# Tuning a nanobody against a DUF2969 domain-containing protein

The target is a DUF2969 domain-containing protein, or possibly one domain of it. The site has a helical face, with both acidic and hydrophobic side chains, and a neighbouring strand whose backbone offers hydrogen bonds.

Target sequence: MSKKDKKIEIQILDAQVTVNGTKVDGYQLVIGKKIVGQIAELDSKFAVIKGEQVSGFYKNLDQAMGNIIEEYNLNR

Starting nanobody: QVQLQESGGGLVQPGGSLRLSCAASGFTGPIWMLSWVRQAPGEGREWVSTIFYRDDNTYYADSVEGRFTIARDNVKNTLYLLMDSLKSDDTAVYYCARVVQRGPYWFLQYWGQGTQVTVSS

Predicted complex (target, then binder):
């Protein structure tokens, strides 16, 4: 009937994130059982990781998380 | 049940201005992030602007920076998008989306019906 009950639960978990074959401290964003994004702490910044490569650098975790969430929302 | 309601769209001439509003009904909660996206006819959705409620930091797509301003009402749970110097390329349906945080979880609450902005040429 209505698809208007539209909320999607997102978890943010501490994780080891692989960047160019090297594991670094970071975070993973999870919806359901699926990892939808990863963030690595690199060079005093927060790096969004796609396919083990840096996709973008952000000065704080909120921006990095926001980027992942917004891309998820746009591609739904 | 949460619904977001976008409003304030309309028909304007190039160079004109509009103010869009985003309101929520049937829900209250701590907002973490709120953003505007848009969709032009026959195209995918495009991110426009985001505000983070914790520090009031704002961010804009390159295509609108300097012309659009995202702001929130300090008293009400209402988001505005102030649009100046409108161009035909800004013609689209505009939607708001928000993320609330509750305990250790974040919840994406996404757009309603949207509001049409038409910049005639």
């Amino acid at each position: 009937m209505s698809k208007k009950d539209k909320k999607i639960e997102i978890q943010i978990l501490d994780a080891q994130v692989t960047v160019n074959g090297t594991k670094v401290d970071g975070y993973q964003l999870v919806i359901g059982k699926k990892i939808v994004g990863q963030i690595a702490e690199l060079d005093s910044k927060f790096a969004v990781i796609k396919g083990e490569q840096v996709s973008g650098f952000y000065k704080n975790l909120d921006q990095a998380m926001g980027n992942i969430i917004e891309e998820y929302n746009l591609n739904r | 049940q949460v619904q977001l309601q976008e409003s304030g769209g309309g028909l304007v001439q190039p160079g004109g201005s509009l103010r869009l509003s985003c309101a929520a009904s049937g829900f209250t909660g701590p907002i973490w992030m709120l953003s505007w996206v848009r969709q032009a006819p026959g195209e995918g959705r495009e991110w426009v602007s985001t505000i983070f409620y914790r520090d009031d930091n704002t961010y804009y797509a390159d295509s609108v920076e300097g012309r659009f301003t995202i702001a929130r009402d300090n008293v009400k749970n209402t988001l505005y998008l102030l649009m100046d110097s409108l161009k035909s390329d800004d013609t689209a349906v505009y939607y708001c989306a928000r993320v609330v945080q509750r305990g250790p979880y974040w919840f994406l609450q996404y757009w309603g019906q949207g509001t049409q902005v038409t910049v005639s040429s």

All the structures and binding effects described here are computed, not measured. Residues are numbered sequentially along each chain, without an antibody numbering scheme.

In the starting model, the binder's W32, F52 and Y59 cover the target's helix between D62 and G66, while its framework residues W47, W111 and V37 meet E70, N73 and L74. The binder's CDR3 loop follows the strand, where W106 and L108 pair backbone to backbone with the target's I10 and I8. Each step edits the working design, meaning the best so far, and is compared with it.

## Step 1: Y105Q

Does Y105Q tend to improve or spoil binding to the target?

Prediction: It is expected to spoil it badly.

The binder's Y105, in CDR3, lies against the target's E9 and Q11. With glutamine there, no reliable pose emerges. A flexible amide may be a poor substitute for a broad ring on this strand, so Y105 stays.

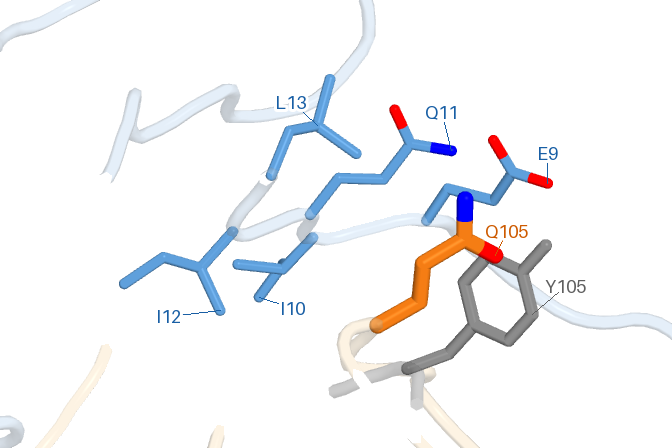
Y105Q beside target residues E9 to L13, with the old side chain gray, the new one orange and the target's residues blue. These views use one predicted model apiece and draw its polar contacts as dashes; some don't hold up in repeat predictions, and the text doesn't count them.

## Step 2: R54Y

How would binding shift if the binder took on R54Y?

Prediction: It would likely weaken.

R54, in the binder's CDR2, forms a salt bridge with the target's D62. Tyrosine cannot supply that positive charge, a plausible reason for the loss, though the variant's placement is too uncertain to inspect. R54 is kept.

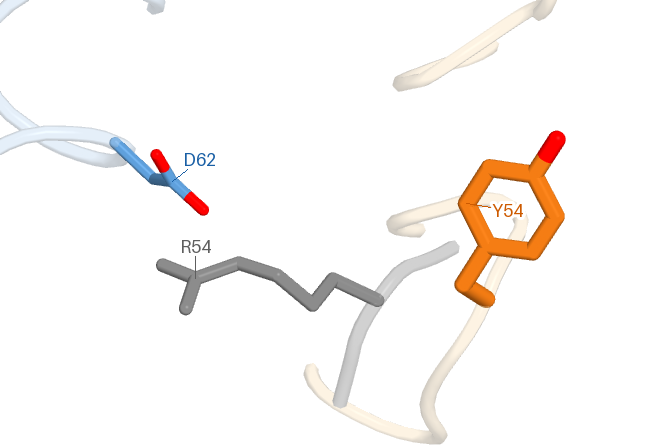
R54Y near target D62, with the variant laid onto the earlier pose.

## Step 3: A97L+Y110N

Weaker or stronger: the binder with A97L+Y110N?

Prediction: Stronger.

Both edits are in CDR3. A97 hardly reaches the target's N73, whereas the longer leucine rests against it. N110 trades tyrosine's packing on target K6, I8 and R76 for hydrogen bonds to R76 and the K6 backbone. The binder's R102 also comes near the similarly charged target K7. This step alone cannot divide the credit, and both edits enter the working design.

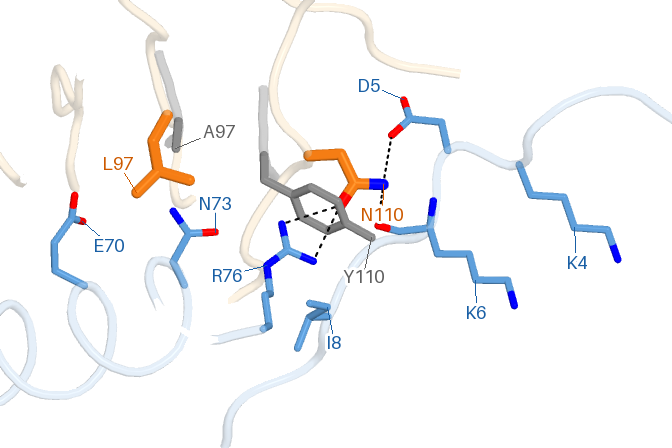
A97L and Y110N among target residues including K6, I8, N73 and R76.

## Step 4: S35D+Y105L

What does S35D+Y105L do to the strength of the complex?

Prediction: Nothing notable.

S35, in CDR1, now only grazes the target's E70, and aspartate sets a negative charge beside that acid. L105 gives up most of tyrosine's strand contact. Elsewhere, binder L108 and W111 leave target N73, while M33, W47 and Y59 gain contacts with target I69, L74 and Q63. The changes may cancel, and neither edit is kept.

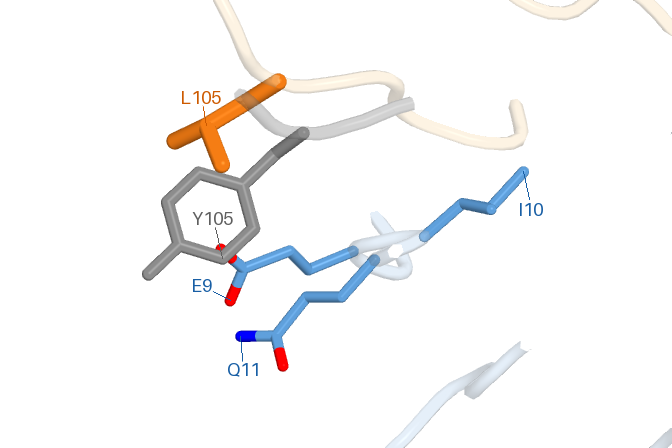
Y105L beside target E9, I10 and Q11.

## Step 5: V99A

After V99A, does binding to the target go down?

Prediction: Yes, it is expected to go down.

V99, in CDR3, just brushes the target's I69. Alanine makes no lasting target contact, although binder L108 moves against I69. So light a contact hardly explains the loss; valine may also support the loop's shape. V99 stays.

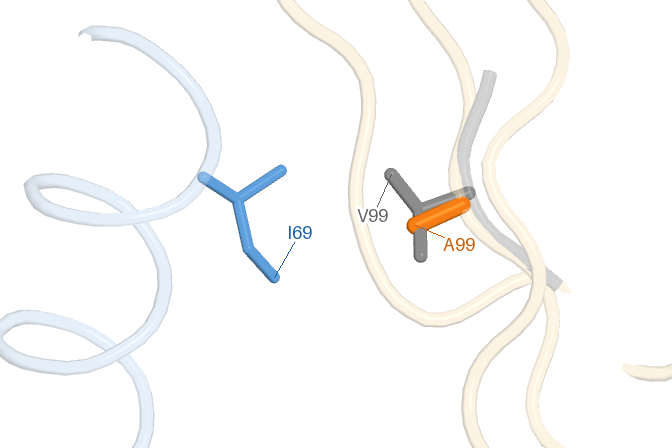
V99A next to target I69.

## Step 6: Y105H

Would you expect Y105H to improve or spoil binding?

Prediction: It seems to do neither.

Histidine keeps this CDR3 position against the target's E9 and adds a hydrogen bond to it, but loses the packing on Q11. Since leucine is also tolerated, at least alongside S35D, this working design does not appear to need tyrosine specifically. With nothing gained, Y105 remains.

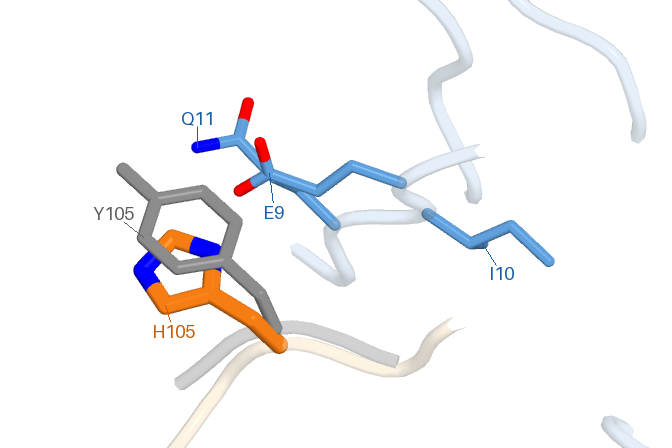
Y105H beside target E9, I10 and Q11.

## Step 7: L97A

How would binding shift with L97A?

Prediction: It would likely weaken sharply.

Restoring alanine removes the CDR3 side chain that leans on the target's N73, and the model no longer settles on a pose. This variant is simply the starting design with Y110N, which points to leucine as the source of the gain in step 3. L97 is retained.

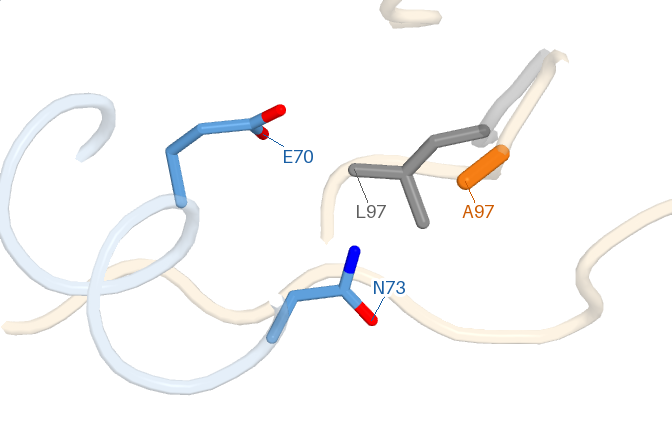
L97A near target E70 and N73, with the variant laid onto the earlier pose.

## Step 8: S35H+W106F

Weaker or stronger: the binder with S35H+W106F?

Prediction: Much weaker.

The binder's W106 bonds to the backbone of target I10 and nestles against I12 and M65. Phenylalanine offers less surface for that job, while histidine at CDR1 position 35 may crowd the target's E70. The variant has no dependable pose, and either edit could be responsible. Both are dropped.

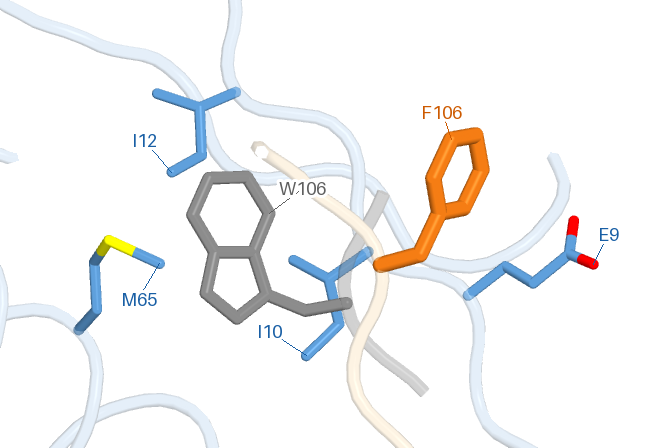
W106F with target E9, I10, I12 and M65.

## Step 9: V99M+N110Y

What does V99M+N110Y do to the strength of the complex?

Prediction: It weakens the modelled complex greatly.

Methionine puts a longer chain where the binder's V99 skims target I69. Tyrosine replaces the amide through which N110 bonds to target R76 and the K6 backbone. No trustworthy structure results, and this pair of CDR3 edits cannot by itself show which one matters. The working design is unchanged.

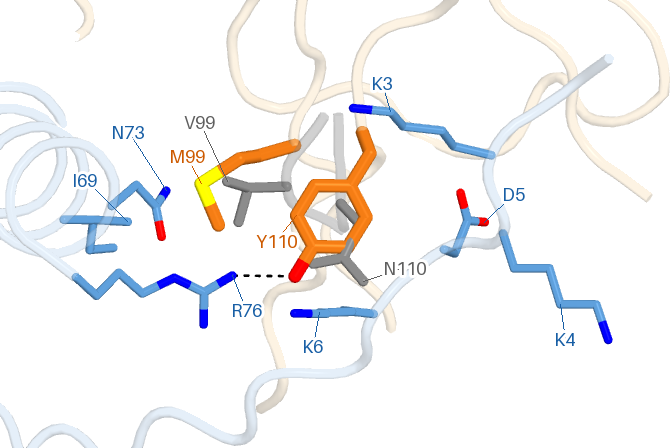
V99M and N110Y with target residues including K6, I69, N73 and R76.

## Step 10: L97R

Does binding fall after L97R?

Prediction: Yes, it is expected to fall steeply.

Arginine might seem a natural partner for the target's nearby E70, yet the variant cannot be placed with confidence. Taken with L97A, this suggests that the space beside target N73 suits a medium hydrophobic side chain. A long, charged one is probably costly to bury, and L97 stays.

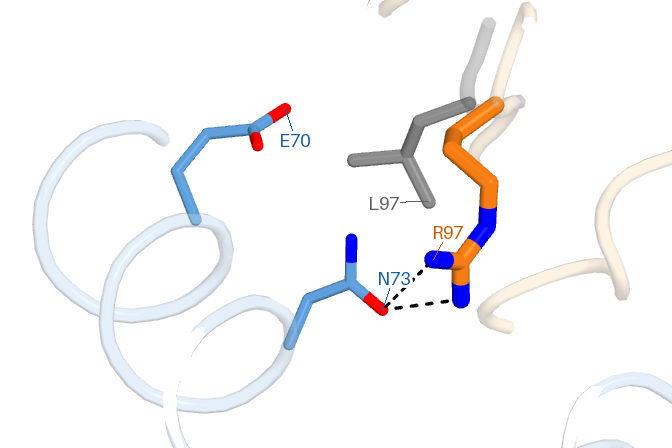
L97R beside target E70 and N73.

## Step 11: N110Y

Does N110Y tend to improve or spoil binding?

Prediction: It is expected to improve it greatly.

The binder gives up N110's hydrogen bonds to target K6 and R76, Y110 lies against K7, and the pose shifts. CDR3 now meets the strand in a different register, with the backbones of Y105, F107 and Q109 bonded to target I12, I10 and I8. Binder R102 no longer sits near the like charge of K7, R45 bonds to the backbone of target N73, and W47 replaces V37 against target L74. Y105 loses its packing on target E9.

The added strand pairing and eased repulsion plausibly explain the gain. The edit is kept, so the working design is now the start plus A97L. Because step 9 differs from this variant only by V99M, methionine is implicated in that loss.

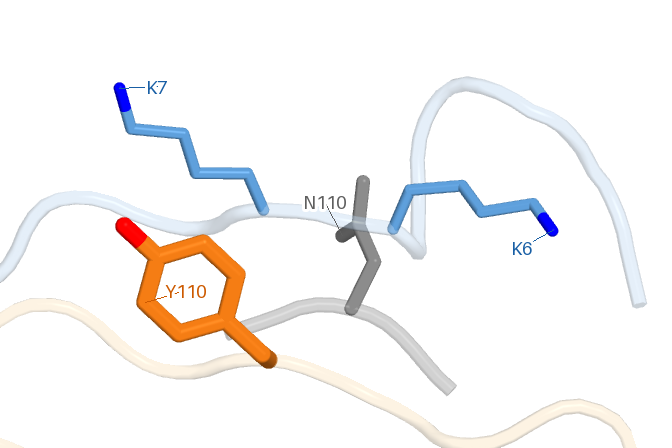
N110Y near target K6 and K7, with the old binder laid onto the new pose.

## Step 12: W32R

How would binding shift if the binder took on W32R?

Prediction: It would probably weaken.

W32, in CDR1, hydrogen-bonds to the target's D62 and covers D62, M65 and I69. Arginine exchanges all this for a salt bridge with D62, while binder R54 loses its own bridge to that residue. The edit apparently sacrifices packing just to swap D62's partner. New contacts from binder M33 and F107 do not make up for it, and W32 stays.

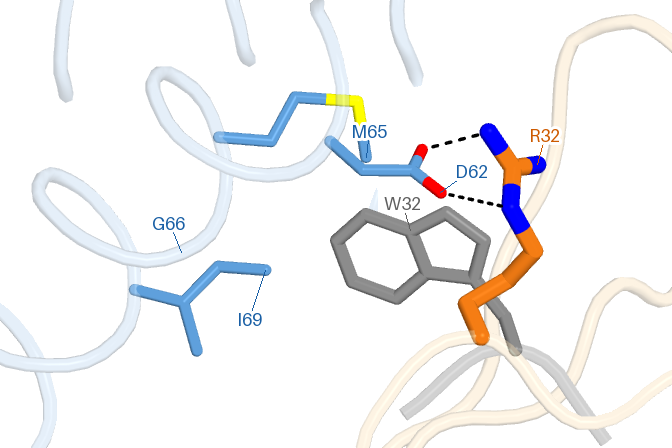
W32R with target D62, M65, G66 and I69.

## Step 13: W32Y

Weaker or stronger: the binder with W32Y?

Prediction: Weaker.

Tyrosine stays against the target's D62 and M65 and hydrogen-bonds to D62's side chain and backbone. It misses I69, but binder M33 picks up target G66 and I69, and Y59 bonds to Q63. These contacts do not readily explain the decline. The edit is set aside.

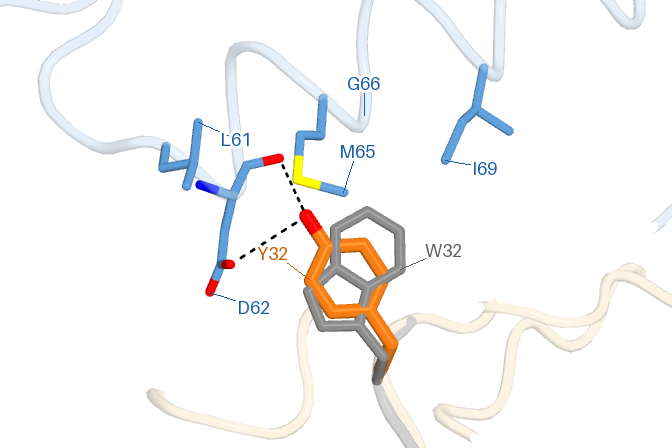
W32Y with target L61, D62, M65, G66 and I69.

## Step 14: F107L+Y110L

What does F107L+Y110L do to the strength of the complex?

Prediction: It weakens the modelled complex severely.

In CDR3, F107 pairs with the backbone of target I10 and touches M65, while Y110 rests on K7. The leucines instead meet target E9 and R76 in a shifted pose. The binder's Y105 loses its backbone bond to I12, and W106 leaves Q11. Contacts gained at target E70 and N73 do not compensate. One or both rings may hold the strand register, and both are retained.

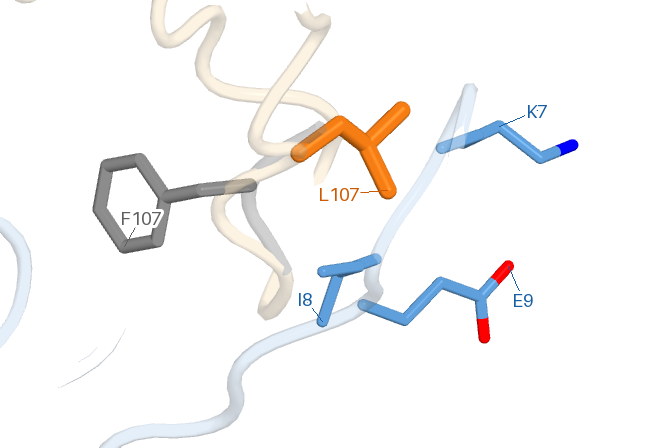
F107L near target K7, I8 and E9, with the old binder laid onto the new pose.

## Step 15: W32F

After W32F, does binding go down?

Prediction: No, it is expected to stay about level.

Phenylalanine covers the target's D62 and M65 without tryptophan's hydrogen bond or its reach to I69. Binder M33 again meets target G66 and I69, and T50 bonds to E70. The hydrogen bond at position 32 thus looks dispensable, and tyrosine's difficulty may lie in accommodating its hydroxyl. The working design keeps W32.

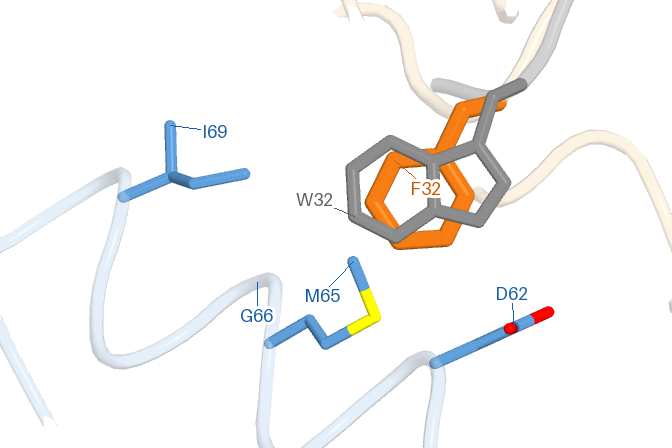
W32F with target D62, M65, G66 and I69.

## Step 16: Q109L

Would you expect Q109L to improve or spoil binding?

Prediction: It is likely to improve it.

Q109, in CDR3, pairs with the backbone of target I8 and hydrogen-bonds to N73. Leucine preserves the pairing and trades the N73 bond for packing against I8 and I69. A hydrophobic side chain seems well suited to the gap between these isoleucines of strand and helix. Binder W32 also gains target G66, and M33 and S35 engage E70, while L108 and W111 release K7 and N73. Q109L joins the working design.

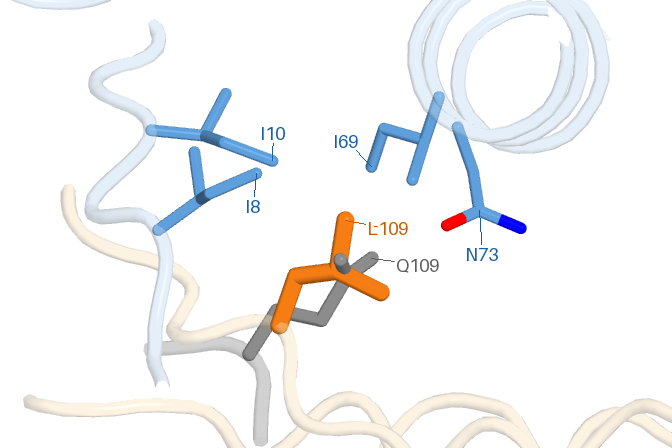
Q109L with target I8, I10, I69 and N73.

## Step 17: Y59H

How would binding shift with Y59H?

Prediction: It would probably not shift.

Y59, in CDR2, lies against the target's Q63, which the smaller histidine scarcely reaches. That packing therefore seems to contribute little. Y59 remains.

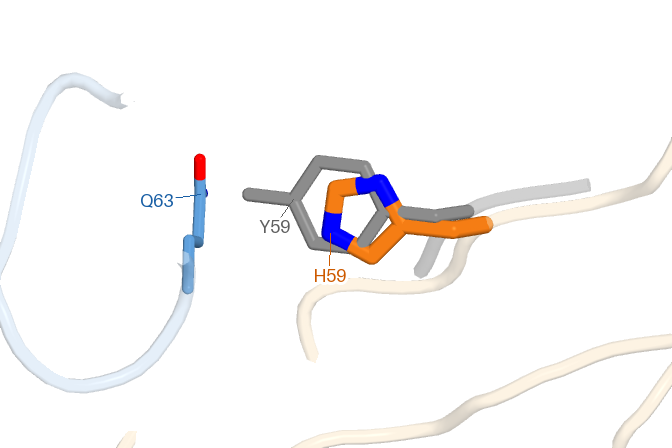
Y59H beside target Q63.

## Step 18: W106I

Weaker or stronger: the binder with W106I?

Prediction: Weaker.

In the current register, the binder's W106 spreads over target E9, I10 and Q11. Isoleucine reaches only E9, and binder W32, V37 and W111 lose their contacts with target G66, L74 and K7. The broad ring probably both covers the strand and steadies the wider interface, so W106 stays.

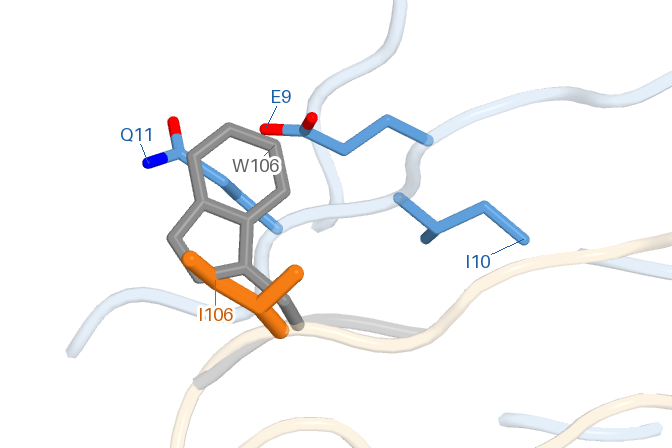
W106I beside target E9, I10 and Q11.

## What this target wants from a binder

The best design overall carries A97L+Q109L. It is predicted to bind far better than the start, with a confidently modelled interface.

Final sequence: QVQLQESGGGLVQPGGSLRLSCAASGFTGPIWMLSWVRQAPGEGREWVSTIFYRDDNTYYADSVEGRFTIARDNVKNTLYLLMDSLKSDDTAVYYCLRVVQRGPYWFLLYWGQGTQVTVSS

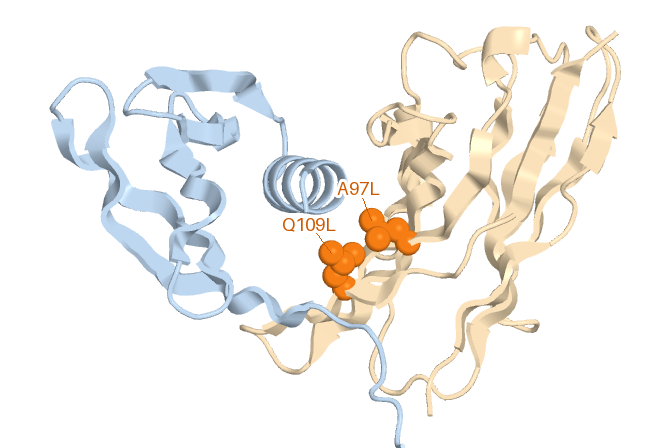
The final complex, with the target pale blue, the binder pale orange and the side chains changed by A97L+Q109L as orange spheres.

The predictions favor a binder that pairs with the target's strand while packing against its helix. The backbones of binder positions 105, 107 and 109 meet target I12, I10 and I8. Large aromatic side chains appear to support this arrangement: tryptophan at 106, tyrosine at 110 and perhaps phenylalanine at 107, which is never edited alone. Leucine is favored at 109, between target I8 and I69, and at 97, beside target N73. Position 99 does better with valine than with smaller alanine or longer methionine.

On the helix, the predictions favor tryptophan or phenylalanine at binder position 32, over target D62 and M65, with arginine at 54 supplying the salt bridge. Histidine is tolerated at 59 and, in the earlier register, at 105.

They argue against arginine or tyrosine at binder position 32, tyrosine at 54, alanine or arginine at 97, glutamine at 105 and isoleucine at 106. At 32, 109 and 110 alike, well-placed packing is favored over extra side-chain hydrogen bonds.